Mutating a nanobody against a Bacillales DNA-binding protein

Our target is a DNA-binding protein from Bacillales: MQRTVITPPEAAEFLGIHKETVYIMCRTNRLPHFRVGKKIYFRVDSLNEWINKQINESVQPINEEEA

Our binder, a nanobody, starts from this parent sequence: EVQLVESGGGLVQPGGSLRLSCTASGMIDEVLALGWYRQAPGNQRELAATIPNNGRTIYADSVKGRFTISRDKNTVYLQMNSLKPEDTAVYYCHLLRLDLFARTENYWGQGTQVTVSS

Here is the predicted structure of the unmutated complex.
């Protein structure tokens, strides 16, 4: 099982989104991450699990409340 | 704000093939995944296949080995081979993105009917 730790710019490339968006999601606790001192890091396996969760939640019926 | 244009559905005999395509346009930055869901009458909409930006394709077990998803920028294709009557459904293009506040948004196409019947 490969464990890879990556930085915010690398996570942005991995997800296909802007780096600023990655920082926003970390500040609002919407993207799994961890900190070493003031620096933010990501586990690739956690990002993959996060993607899978978003995909699975896409079919959930959400009547009037969307986050 | 996001437009999804689907094509390729139709009627086919069992064992036949169809190729669906979907092109996304509009505000299509921050896209996490682009793919296909399907819904048969009386059932809930279910994933058929999707491709996240990291390229790790995800297939429903019921279609593995028969369907192949591919993506070229903002166009996603679903090659459906060895079609069975149980594949009959409305197939919806799906785009998952992040808005300006980094919240998830789902966009759906209008759906294209796939019917597998003798």
């Amino acid at each position: 099982m490969q464990r890879t730790v990556i930085t915010p710019p690398e996570a942005a490339e991995f997800l296909g989104i802007h780096k600023e968006t990655v920082y926003i999601m970390c500040r609002t606790n919407r993207l799994p991450h961890f900190r070493v001192g003031k620096k933010i890091y990501f586990r690739v396996d956690s990002l993959n699990e996060w993607i899978n969760k978003q995909i699975n939640e896409s079919v959930q019926p959400i009547n009037e409340e969307e986050a | 704000e996001v437009q999804l244009v689907e094509s390729g559905g139709g009627l086919v005999q069992p064992g036949g093939s169809l190729r669906l395509s979907c092109t996304a346009s509009g505000m299509i930055d921050e896209v996490l995944a682009l793919g296909w869901y399907r819904q048969a009458p009386g059932n809930q909409r279910e994933l058929a296949a999707t491709i996240p930006n990291n390229g790790r394709t995800i297939y429903a077990d019921s279609v593995k080995g028969r369907f192949t998803i591919s993506r070229d920028k903002n166009t996603v294709y679903l090659q459906m081979n060895s079609l069975k009557p149980e594949d009959t459904a409305v197939y919806y293009c799906h785009l998952l993105r992040l808005d300006l506040f980094a919240r998830t948004e789902n966009y759906w196409g209008q759906g294209t009917q796939v019917t597998v019947s003798s």

Every structure and every change in binding we discuss is a prediction; none has been measured.

1. We begin with R103L, in CDR3, and the prediction is essentially no change from the parent sequence. The binder's Arg103 rests against the target's Arg30, putting two positive charges close together. Leucine keeps the contact without the charge, so that repulsion seems to cost little. Arginine stays.

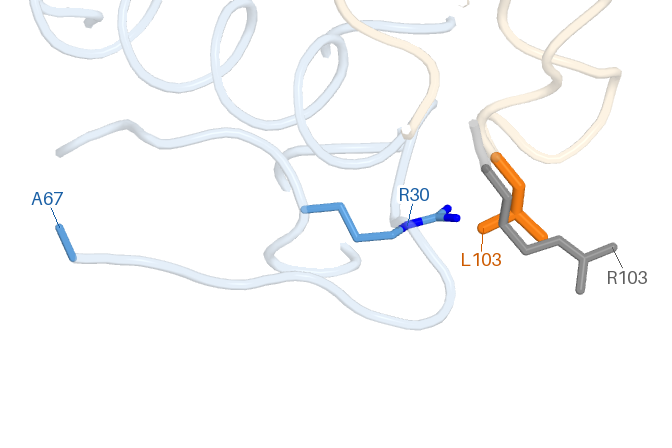
R103L near target Arg30, with the old side chain in gray, the new one in orange and target residues in blue. Dashes in these pictures mark polar contacts in a single prediction; only those that persist from model to model count as bonds in the text.

2. The N54Y change, in CDR2, hurts predicted binding. The binder's Asn54 lies against target Phe14 and hydrogen-bonds to target Asn48. Tyrosine still meets Phe14 but loses that bond, which its ring apparently cannot make up for. We keep asparagine.

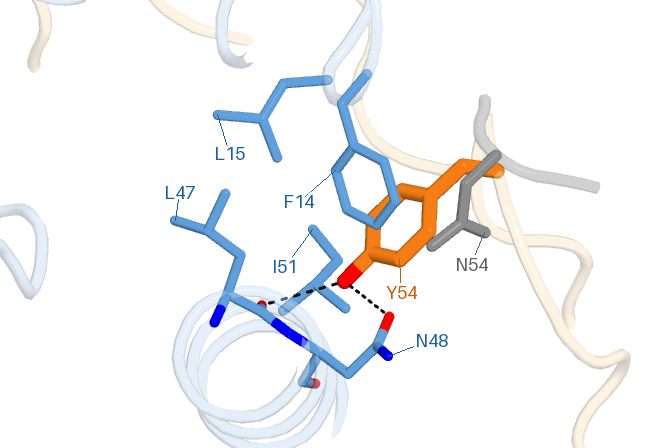
N54Y among target Phe14, Leu15, Asn48 and Ile51.

3. By the model's reckoning, the N53R mutant is about as good a binder as the parent sequence. Asn53, also in CDR2, touches target Leu15 and Gly16 and hydrogen-bonds to the Leu15 backbone. Arginine touches both without the bond, suggesting that the bond is dispensable. The mutation is not kept.

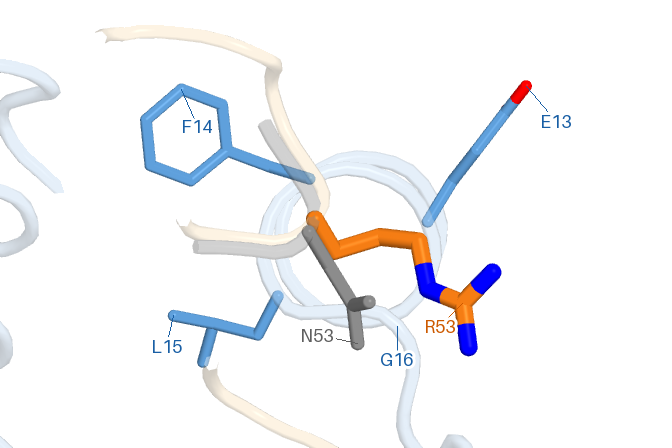
N53R beside target Glu13, Phe14, Leu15 and Gly16.

4. Carrying E30I, in CDR1, the modelled complex appears far less stable. The binder's Glu30 sits against target Ile17 and His18, hydrogen-bonding to target Thr21 and to both the backbone and side chain of His18. The mutant cannot be placed reliably, so we can only infer that isoleucine suffers for lacking a polar tip. We drop it.

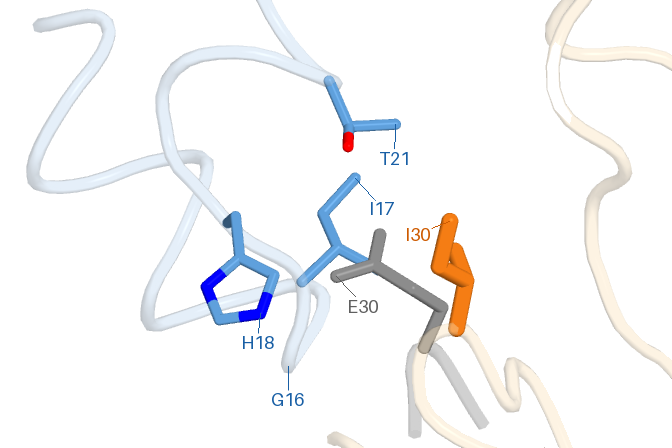
E30I with target Ile17, His18 and Thr21.

5. For the E30Q mutant, predicted affinity improves. Glutamine, glutamate's neutral counterpart, keeps the hydrogen bonds to target Thr21 and the His18 backbone, and now also nestles against Thr21. The bond to the His18 side chain passes to the binder's Asp29. Elsewhere, binder Leu47 meets target Ile55, and binder Asn53 switches its bond from the backbone of target Leu15 to that of Glu13. Binder Thr104 leaves target Gln54, and the charges of binder Arg103 and target Arg30 separate. The gain may be spread over these adjustments. This mutant becomes the parent sequence.

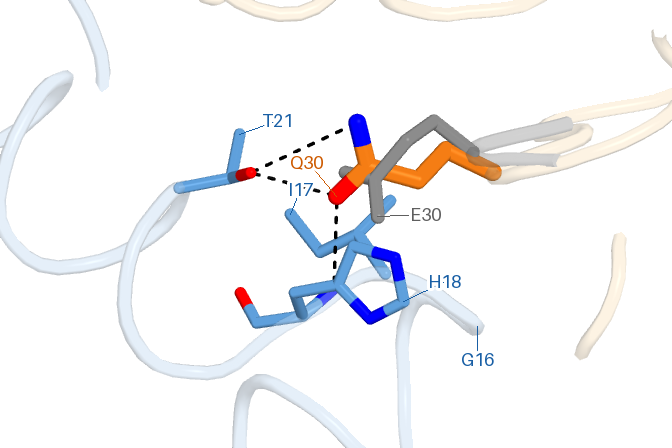
E30Q with target Ile17, His18 and Thr21.

6. Next is N54D, a predicted regression from the parent sequence. Aspartate stays against target Phe14 but loses the hydrogen bond to target Asn48, while binder Asn53 loses its bond to the target's Glu13 backbone. Both tyrosine and aspartate give up Asn48, which suggests that asparagine's amide matters here, and it stays.

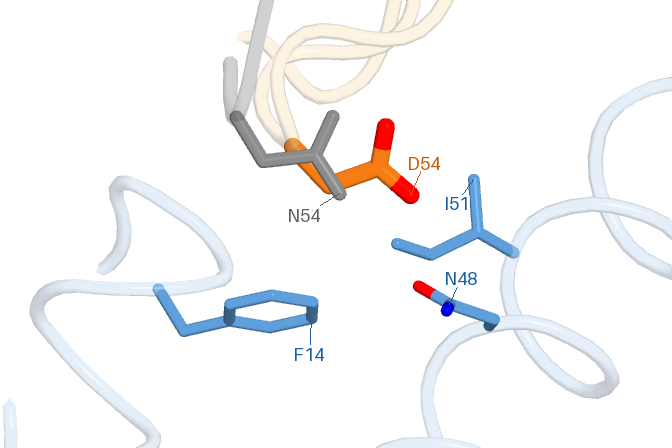
N54D near target Phe14, Asn48 and Ile51.

7. The Q30K change is expected to hurt binding severely. Glutamine bonds to target Thr21 and the His18 backbone, whereas lysine yields no trustworthy structure to inspect. An amide can both donate and accept hydrogen bonds; lysine's longer, charged side chain only donates, and plausibly fits poorly. Glutamine remains.

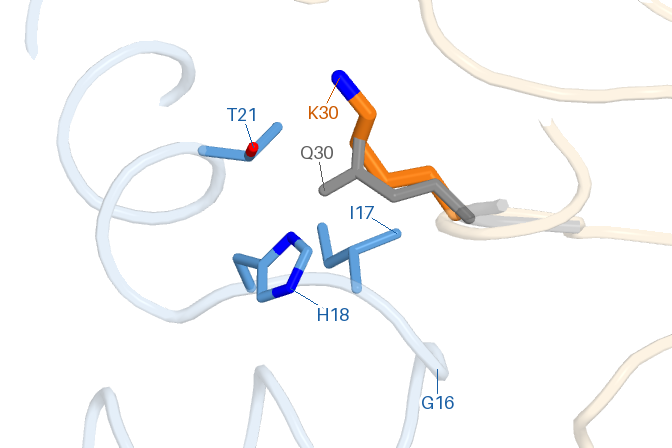
Q30K with target Ile17, His18 and Thr21.

8. The model judges the N53L mutant a weaker binder than the parent sequence. Leucine still touches target Gly16, but gives up asparagine's contact with target Leu15 and its bond to the Glu13 backbone. Since arginine manages without a hydrogen bond here, losing Leu15 may be the greater cost. We set leucine aside.

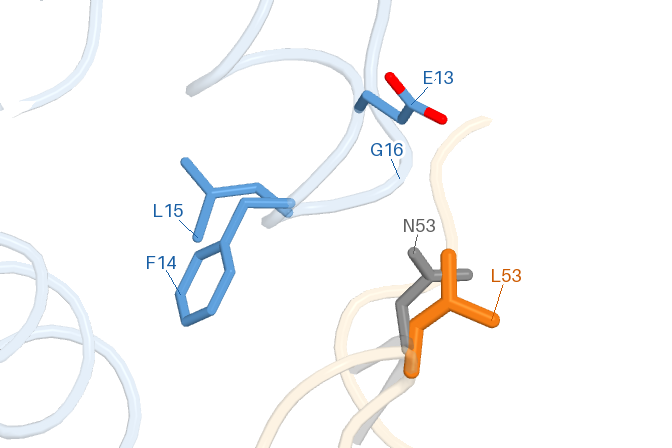
N53L beside target Glu13, Leu15 and Gly16.

9. With H94Y, in CDR3, the computed complex looks less stable. The binder's His94 leans on target Ser58, and tyrosine keeps that contact and adds a hydrogen bond. However, the binder's framework residue Leu47 loses target Ile55. Perhaps the larger ring disturbs its surroundings more than the bond repays. Histidine stays.

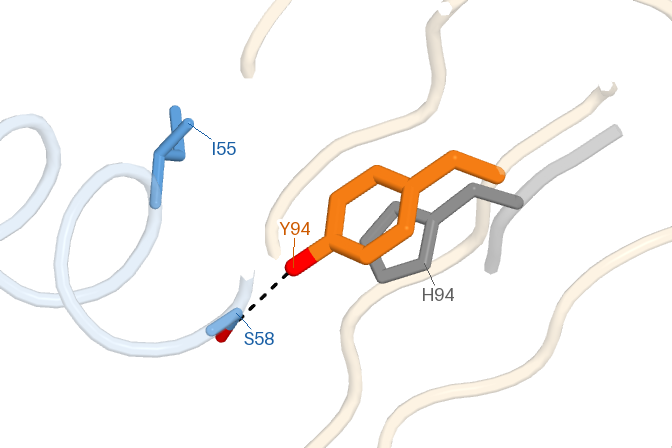
H94Y near target Ile55 and Ser58.

10. For the Q30N mutant, predicted affinity declines. The shorter amide still hydrogen-bonds to target Thr21 and the His18 backbone, but no longer packs against Thr21. Binder Leu98 picks up that contact, and binder Asn53 moves its bond from the target's Glu13 backbone back to Leu15. Reach seems to matter as well as chemistry, so glutamine stays.

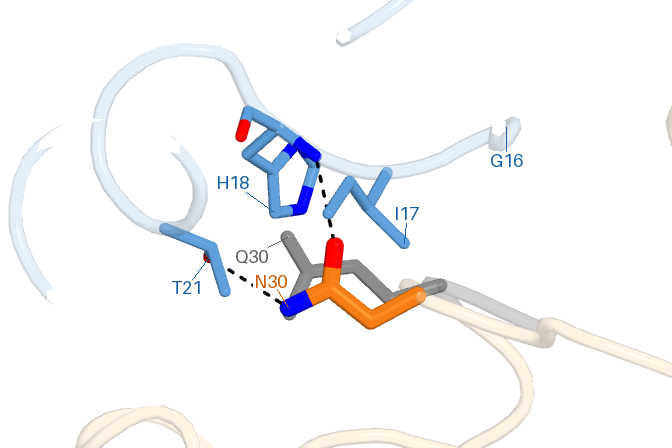
Q30N with target Ile17, His18 and Thr21.

11. Now comes N53A, a predicted improvement on the parent sequence. Alanine gives up target Gly16 and the bond to the Glu13 backbone, but holds target Leu15, which binder Leu32 now also touches. Better nonpolar packing around Leu15 is a plausible reason: the tolerated arginine keeps that residue, and the disfavored leucine loses it. N53A joins E30Q in the parent sequence.

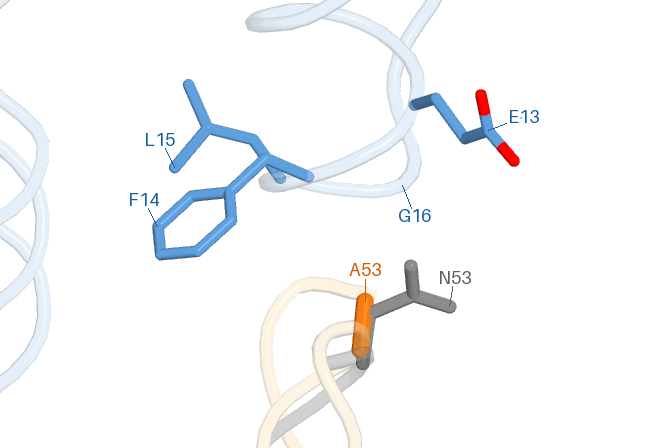
N53A beside target Glu13, Leu15 and Gly16.

12. The Q30W change sharply weakens predicted binding. The model finds no dependable arrangement for this complex, so we have no new contacts to read. Tryptophan's bulky ring probably cannot reproduce glutamine's close, hydrogen-bonded fit against target His18 and Thr21. We discard it.

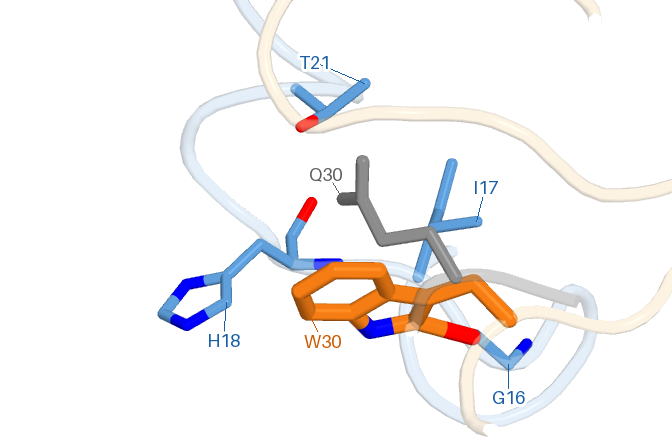
Q30W with target Ile17, His18 and Thr21.

13. By the model's reckoning, H94Y, now made alongside Ala53, gives a weaker binder than the parent sequence. Where histidine sits against target Ser58, tyrosine only grazes Ser58 and Ile55, and binder Asn106 loses its hydrogen bond to Ser58. In both backgrounds tyrosine costs another residue a contact, consistent with its being too large. We again keep histidine.

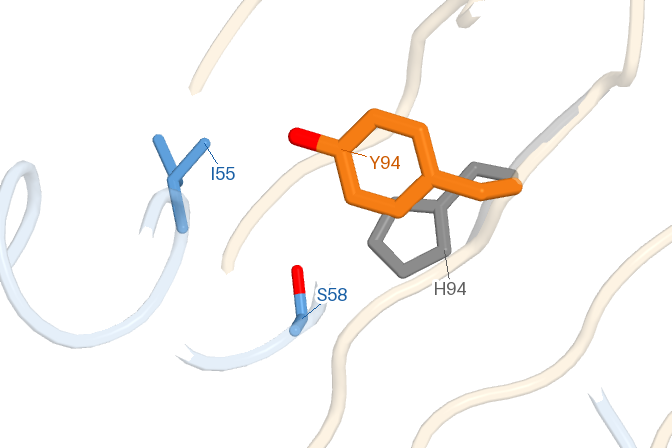
H94Y with target Ile55 and Ser58.

14. Carrying P52T, in CDR2, the modelled complex appears about as stable as before. The binder's Pro52 presses on target Ile51, while threonine merely brushes Ile51 and Ile55. Binder Ala53 loses target Leu15, and binder Asn54 loses its bonds to target Asn48 and the Phe14 backbone. In possible compensation, binder Arg56 meets Asn48 and hydrogen-bonds to target Asn52. Proline stays.

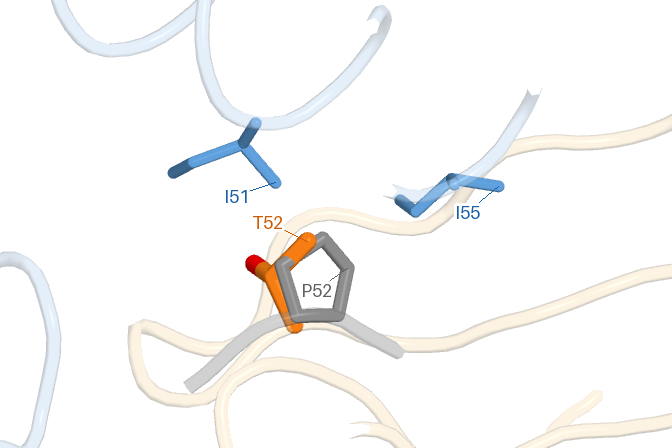
P52T near target Ile51 and Ile55.

15. For the D29F mutant, in CDR1, computed affinity holds about steady. The binder's Asp29 hydrogen-bonds to target His18, whereas phenylalanine makes no lasting contact with the target. Binder Gln30 takes over the bond to the His18 side chain, which may cover the loss. The parent sequence is unchanged.

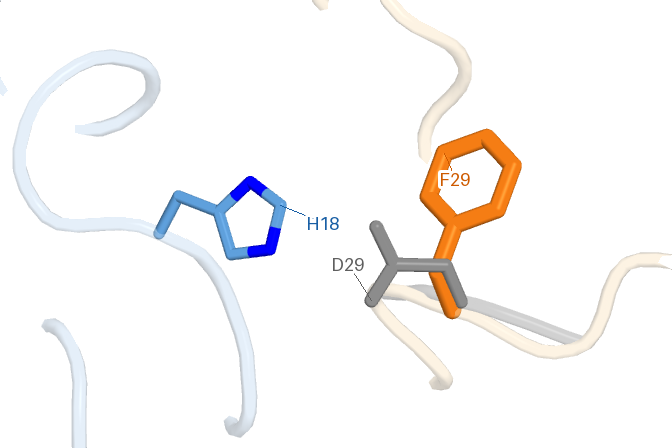
D29F near target His18.

16. We turn to Q30G, a large predicted regression from the parent sequence. With no side chain, glycine only skims target Gly16 and Ile17, and glutamine's bonds to Thr21 and the His18 backbone are gone. A new contact between binder Pro52 and target Ile55 apparently does little to compensate. We keep glutamine.

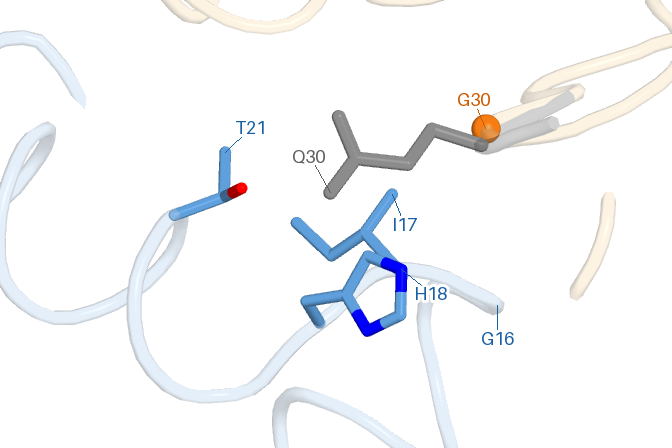
Q30G with target Gly16, Ile17, His18 and Thr21.

The best design overall carries E30Q and N53A. It is predicted to bind far better than the starting nanobody, with moderate confidence in the modelled interface. Its sequence is: EVQLVESGGGLVQPGGSLRLSCTASGMIDQVLALGWYRQAPGNQRELAATIPANGRTIYADSVKGRFTISRDKNTVYLQMNSLKPEDTAVYYCHLLRLDLFARTENYWGQGTQVTVSS

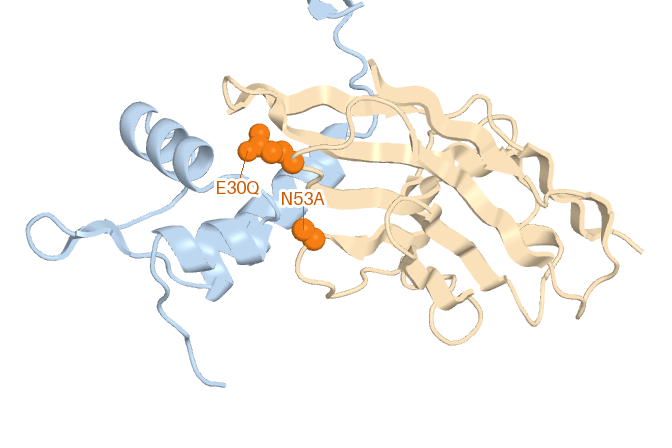
The whole final complex, with the target in pale blue, the binder in pale orange and the E30Q and N53A side chains as orange spheres.

So what does this target want? Above all, the predictions favor a polar side chain at binder position 30 that hydrogen-bonds to target Thr21 and the His18 backbone while packing closely. Glutamine does best, glutamate and asparagine fall short, and isoleucine, lysine, tryptophan and glycine are the ones to avoid. They also favor alanine at binder position 53 against target Leu15, asparagine over tyrosine or aspartate at 54 beside target Phe14 and Asn48, and histidine over tyrosine at 94 beside target Ser58. Binder positions 29, 52 and 103 each tolerate the one substitution tried.

The rest of the modelled interface is untested by mutation, and much of it is nonpolar. Binder Ala33, Leu47, Thr50 and Leu96 surround target Ile55, binder Leu32 covers target Leu15 and Trp50, and binder Leu98 and Ala102 meet target Met25. Hydrogen bonds link binder Tyr37 to the target's Ile55 backbone, binder Asn106 to target Ser58, and the CDR3 backbone to target Arg30. The design the predictions favor keeps this broad packing, with well-fitted amides at binder positions 30 and 54.